Editing a minibinder against aspartate kinase

The target is aspartate kinase from an unclassified Dysgonomonas, possibly a single domain of it: MVWQERHRQSNADSVATIGIKSNQNNHEYMELEILNKKFAVCKLQGTENINLKDEYFFIGKTNEEISLVCEESSIPSDRIECEKGWKAFKIKGTLDFSLVGILAKIATLLAENNISIFAISTYNTDYILVKKENFQNAITALKKNYKIINYDEGFDNKTCK

The starting binder is: QEYLLTAALFRGMEDPDEVLEDFLESLREARDEAEVERLANAYGQGAINPDGTPAFTPEERAELLREFLAGAKEEFRRMRQ

Predicted structure:
């Protein structure tokens, strides 16, 4: 994509080309990594039964709730509520805190395709969860602007969770 | 007549059979037919093309969704036998 744009730009609007280069936004170079896990979003009364050994879990605690995003195989038996059927991807790498609009652009693209998201920001990056019924459409829509990475696709098909 | 639950609504996706399998997992946990309808309608958009446009005309999608919903109800009833 970037290679093709630069070759065309040499033969087209130089002002627009300069503006595109100076405003070259991060999502044109970003890779999105699929997490090959099924997630649940749970409301908890306590944290005692959270499986801290899972590769991925996300805990949000406020004075009003304890929220857990975990693998479906690790849903605590003492959860209050649970919404299963989430699949996820992340923005690959470590994001600079000064970057703007990355999550907003992904969310807007998915919203234009009628896909709701559940977003989690960590110190390094953003994770985007979508309901499984929307996941392949989400990936299809995102492929227009992002490179999609799936490390398990070519080797671990037999050992998928 | 009985309807078979198939992946026809997902034709054009990268892995239609995986989508159907994931739906079946949800269907096994559904508590009643109202929940089955809600679960099936969540897939009502069907496949999109790589350019973001719908894979089916509105008429095709409506027919495929009707068949999918009917097949989901039959499979749900079968699971509860």
């Amino acid at each position: 994509m970037v290679w093709q744009e630069r070759h065309r730009q040499s033969n087209a609007d130089s002002v627009a080309t300069i503006g595109i280069k100076s405003n070259q936004n991060n999502h044109e170079y970003m890779e999105l990594e699929i997490l090959n896990k099924k997630f649940a979003v749970c409301k908890l009364q306590g944290t005692e039964n959270i499986n801290l050994k899972d590769e991925y879990f996300f805990i949000g605690k406020t004075n009003e709730e304890i929220s857990l995003v975990c693998e479906e195989s690790s849903i605590p038996s003492d959860r209050i509520e649970c919404e299963k059927g989430w699949k996820a991807f992340k923005i690959k790498g470590t994001l600079d805190f000064s970057l703007v609009g990355i999550l907003a652009k992904i969310a807007t693209l998915l919203a234009e395709n009628n896909i709701s998201i559940f977003a989690i920001s960590t110190y390094n990056t953003d994770y985007i969860l979508v309901k499984k019924e929307n996941f392949q459409n989400a990936i299809t829509a995102l492929k227009k602007n992002y490179k999609i990475i799936n490390y398990d696709e070519g080797f671990d098909n037999k050992t998928c969770k | 007549q009985e309807y078979l639950l198939t992946a026809a609504l997902f034709r054009g996706m990268e892995d239609p059979d995986e989508v159907l399998e994931d739906f079946l997992e949800s269907l096994r946990e559904a508590r009643d037919e109202a929940e089955v309808e809600r679960l099936a309608n969540a897939y009502g958009q069907g496949a999109i093309n790589p350019d973001g446009t719908p894979a089916f005309t509105p008429e095709e999608r409506a027919e495929l969704l009707r068949e999918f919903l009917a097949g989901a109800k039959e499979e749900f009833r079968r699971m509860r036998q």

Every structure and outcome here is computed, and no binding has been measured.

Q: The binder's loop residue E14 forms a salt bridge with target K143 and a backbone hydrogen bond to Q136. On the binder's helices, E29 pairs with target K84 and A42 rests against E133. What does E14→A/E29→S/A42→S do?

A: Predicted affinity falls, and the mutant cannot be placed reliably. Losing acids that face lysines may contribute, but the edits cannot be separated.

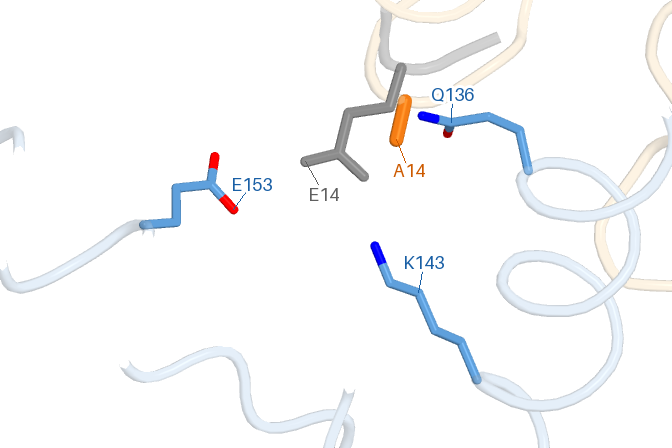
E14→A near target Q136 and K143, with the old side chain gray, the new one orange and target residues blue. Each close-up shows one of several predicted models, with close polar atoms joined by dashes; only those that persist from model to model count as bonds in the text.

Q: Binder loop residues N49 and D51 only graze target T140 and K144. How does E14→H/N49→H/D51→L fare?

A: It ranks worse than the parent sequence, with no dependable binding mode. Removing negative charge near target lysines is one possible cause.

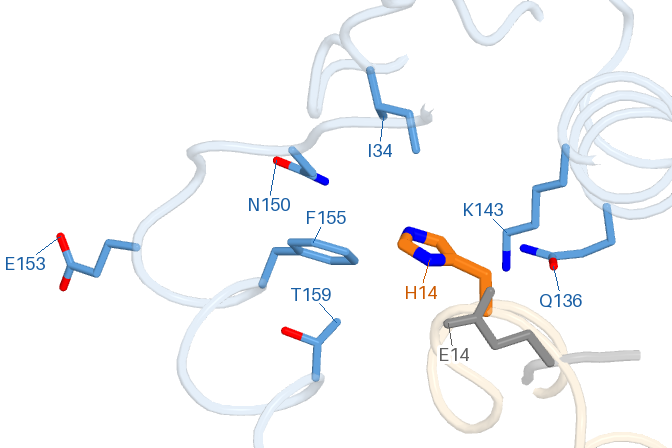
E14→H with target residues including Q136, K143 and E153.

Q: The binder's loop residue M13 brushes target Q136 and N137. What follows from M13→Y?

A: Predicted affinity rises, and this becomes the parent sequence. Y13 lies against both residues, probably because a flat ring covers their amide side chains better than flexible methionine does.

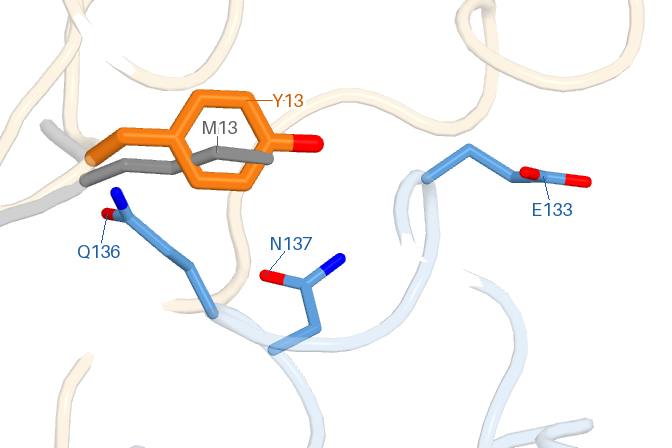
M13→Y beside target E133, Q136 and N137.

Q: In the binder's first helix, E18 pairs with target K87 and hydrogen-bonds to Q136, while S26 hydrogen-bonds to K132. What about E18→Q/S26→K?

A: The calculation strongly disfavors it and finds no convincing pose. A new lysine facing target K132 could be repelled, though that edit is not tested alone.

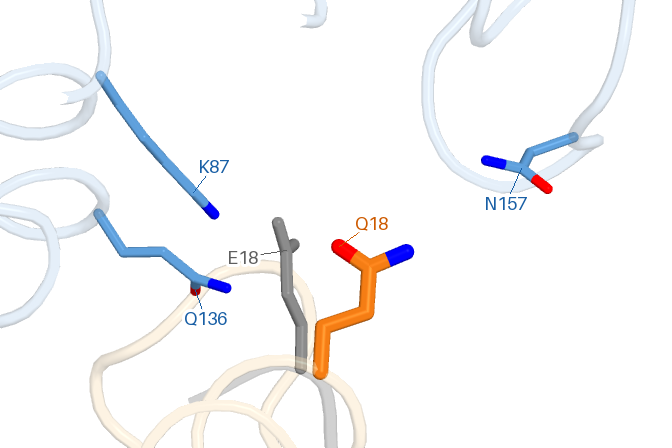
E18→Q laid onto the parent's pose, near target K87, Q136 and N157.

Q: Binder E29 reaches target K84, and A42, in the second helix, sits against E133. What happens with E29→G/A42→Y?

A: This mutant ranks far worse, and its placement is uncertain. Glycine gives up the charge and tends to loosen helices, while tyrosine may be too bulky here. Either could be responsible.

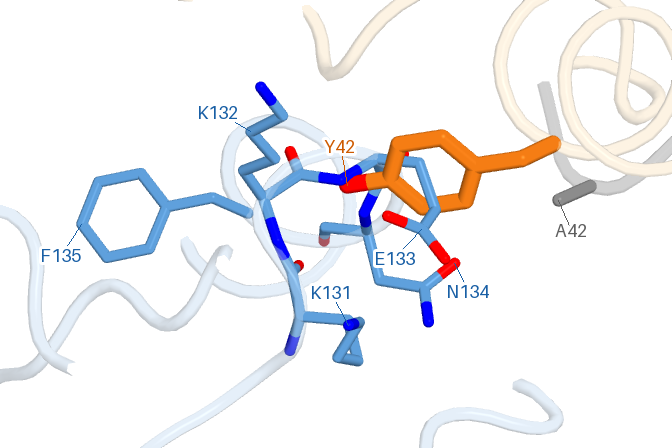
A42→Y laid onto the parent's pose, near target K132, E133 and N134.

Q: Binder E14 and E25 pair with target K143 and K38, respectively, although E25 also lies near the target's like-charged E72. Binder loop residue I48 contacts target N137 and T140, with a backbone hydrogen bond to N137. How does E14→K/E25→A/I48→G compare?

A: Predicted affinity falls sharply, with no trustworthy pose. Reversing one charge, deleting another and removing a hydrophobic side chain could each hurt.

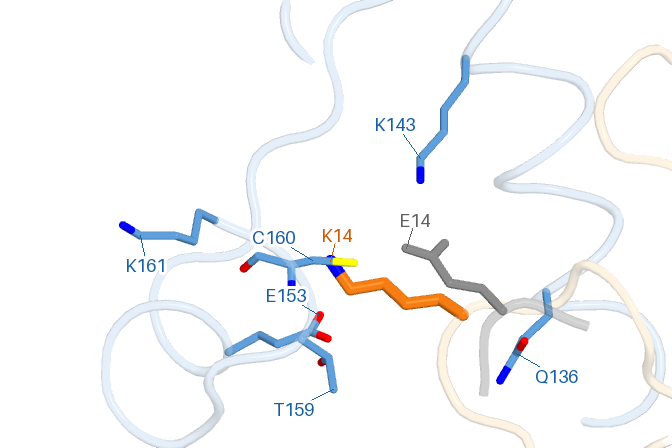
E14→K laid onto the parent's pose, near target Q136, K143 and K161.

Q: Binder Y13 covers target Q136 and N137, and N49 skims T140. In the first helix, D22 pairs with target K38 and K87, and meets K132 through close contact and a backbone hydrogen bond. What comes of Y13→P/D22→E/N49→R?

A: It is far inferior by the score, and the docking is unresolved. Proline removes the ring that helped earlier, a plausible cost, but the other edits may share the blame.

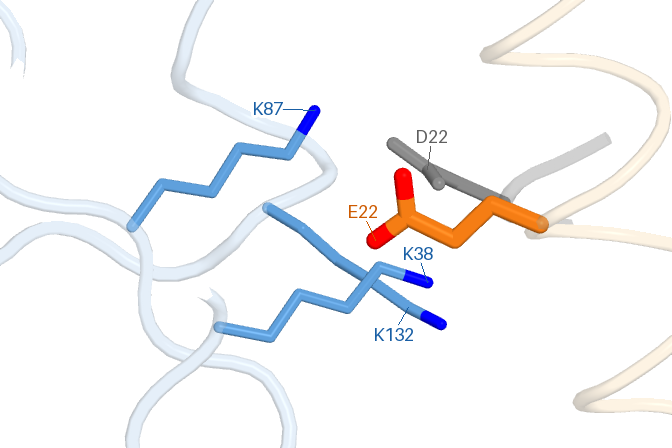
D22→E laid onto the parent's pose, among target K38, K87 and K132.

Q: Binder E18 and D22 both pair with target K87 and, between them, also touch K38, K132 and Q136. P58, in the third helix, has no lasting target contact. What does E18→T/D22→Y/P58→D bring?

A: It ranks better, and all three edits enter the parent sequence. T18 only grazes target Q136, Y22 leans on K38 and K132, and D58 makes no stable contact. The salt bridges at 18 and 22 are thus dispensable in this combination. A ring against the lysines' hydrocarbon stems may compensate, though no edit can claim sole credit.

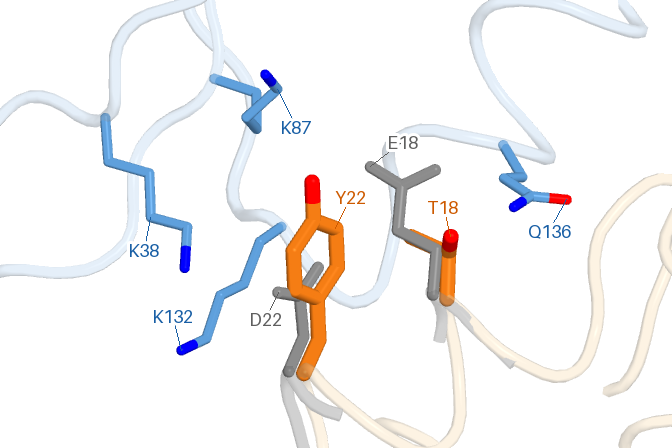
D22→Y and E18→T with target K38, K87, K132 and Q136.

Q: In the binder's first helix, E25 now forms salt bridges with target K38 and K132. What is the effect of E25→Q?

A: Predicted affinity drops steeply. Q25 keeps only a hydrogen bond to K38. Since glutamine is nearly the same size as glutamate, the negative charge is very likely what matters.

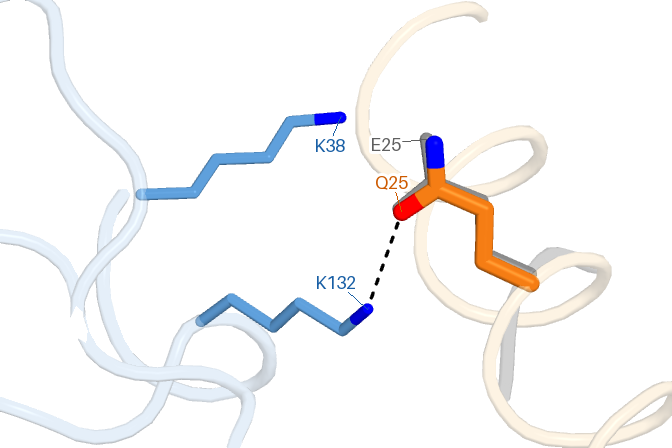
E25→Q beside target K38 and K132.

Q: Binder E14 still pairs with target K143, while S26 now hardly reaches K132. Where does E14→Y/S26→D land?

A: The calculation favors it, and both edits are carried forward. Y14 nestles against target Q136, I139 and C160, hydrogen-bonds to the backbone of C160, and uses its own backbone to bond to Q136. D26 gains a salt bridge with K132. The ring's fit and the added charge both look useful, but their shares are unknown.

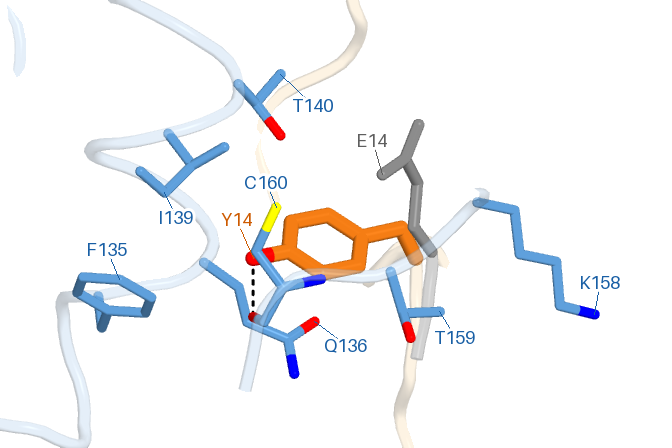
E14→Y with target residues including Q136, I139 and C160.

Q: Binder Y14 lies against target Q136, I139 and C160, and I48 against N137, T140 and A141. How about Y14→N/I48→Q?

A: The mutant is far inferior to the parent sequence by the score, and no pose is credible. Polar amides probably replace these largely nonpolar contacts poorly.

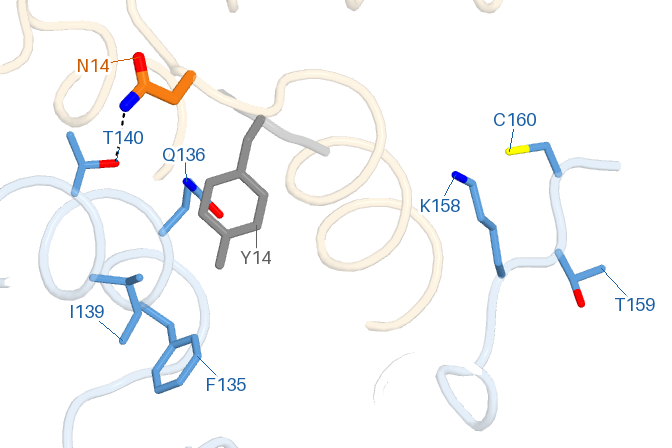
Y14→N with target residues including Q136, I139 and C160.

Q: Next to Y14 and its contacts with target I139 and C160, binder D15 makes a backbone hydrogen bond to Q136. What does Y14→H/D15→H yield?

A: It ranks far worse. Both histidines keep the backbone bonds to Q136, but the tyrosine's other contacts vanish, as does a salt bridge between binder E21 and target K161. The smaller ring may fail to span the site, and losing D15's charge may also count.

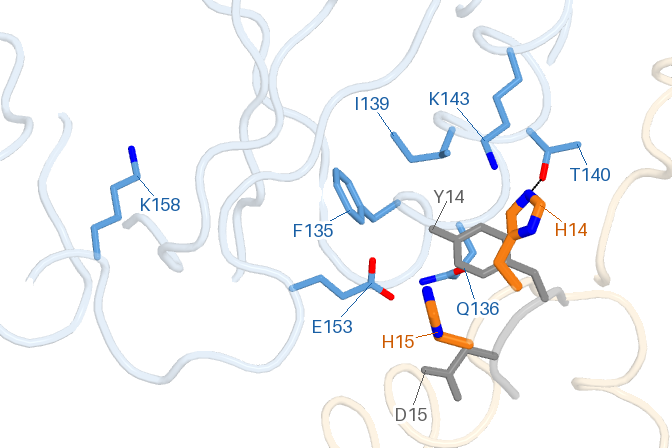
Y14→H and D15→H with target residues including Q136, I139 and K143.

Q: Binder Y43, in the second helix, rests on target E133. In the following loop, Q45 hydrogen-bonds to target N134, and I48 lies over N137, T140 and A141. What results from Y43→K/Q45→L/I48→F?

A: It is heavily disfavored by the calculation, which settles on no clear arrangement. Leucine cannot make glutamine's hydrogen bond and phenylalanine may fit poorly, but the cause remains open.

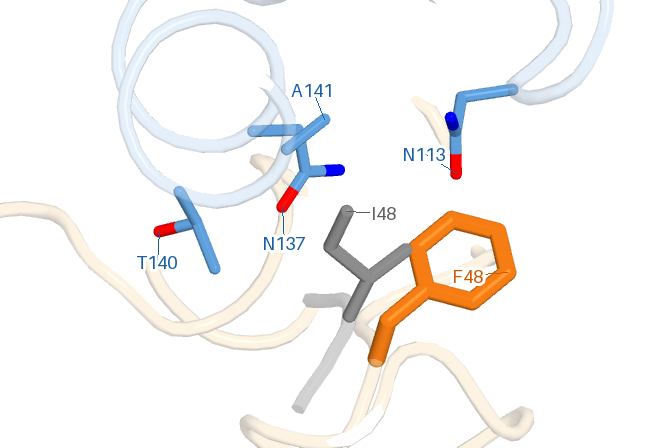
I48→F laid onto the parent's pose, near target N113, N137, T140 and A141.

Q: V19, in the binder's first helix, presses against target Q136. What does V19→T change?

A: Predicted affinity falls. T19 scarcely meets Q136, and binder E21 loses its salt bridge with target K161, although I48 gains contact with N113. Trading a methyl for a hydroxyl preserves shape, so this spot seems to prefer a nonpolar surface.

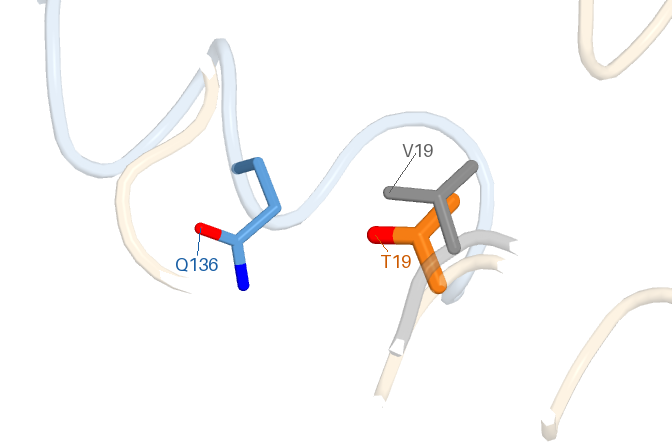
V19→T beside target Q136.

Q: The binder's loop residue P50 lightly touches target T140 and K144. How does P50→Y do?

A: It ranks about the same, and the parent sequence stays. Y50 lies against target K143, a new contact that brings no evident gain.

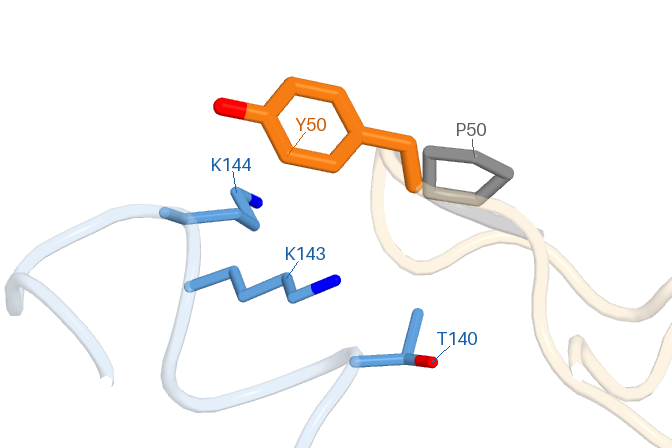
P50→Y near target T140, K143 and K144.

The best design carries M13→Y/E14→Y/E18→T/D22→Y/S26→D/P58→D. It ranks far better than the start and has a confidently predicted interface: QEYLLTAALFRGYYDPDTVLEYFLEDLREARDEAEVERLANAYGQGAINPDGTPAFTDEERAELLREFLAGAKEEFRRMRQ

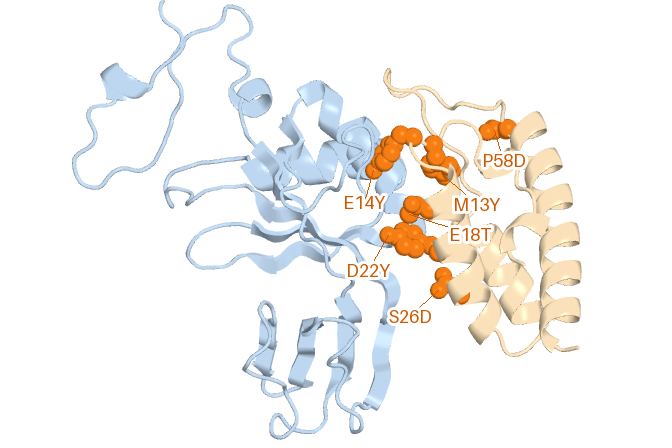
The final complex, with the target pale blue, the binder pale orange and side chains that differ from the start as orange spheres.

The predictions favor a binder that wraps the target's helix around Q136 and N137 with aromatic and nonpolar side chains: tyrosine at binder positions 13 and 14, valine at 19 and isoleucine at 48. Backbone hydrogen bonds from binder 14 and 15 to target Q136, and from 46 and 48 to N137, support this fit. Binder A42 and Y43 cover target E133, and Q45 bonds to N134.

The surrounding target lysines mostly suit acids: binder E25 for K38 and K132, D26 for K132, E29 for K84 and E21 for K161. Binder Y22 against target K132 shows that a ring can also serve. Single edits give the firmest guidance, which is to keep tyrosine at 13, the charge at 25 and a nonpolar residue at 19. Combined edits suggest, less certainly, avoiding positive charges opposite the lysines, smaller residues in place of Y14, and changes to E29, A42 or I48.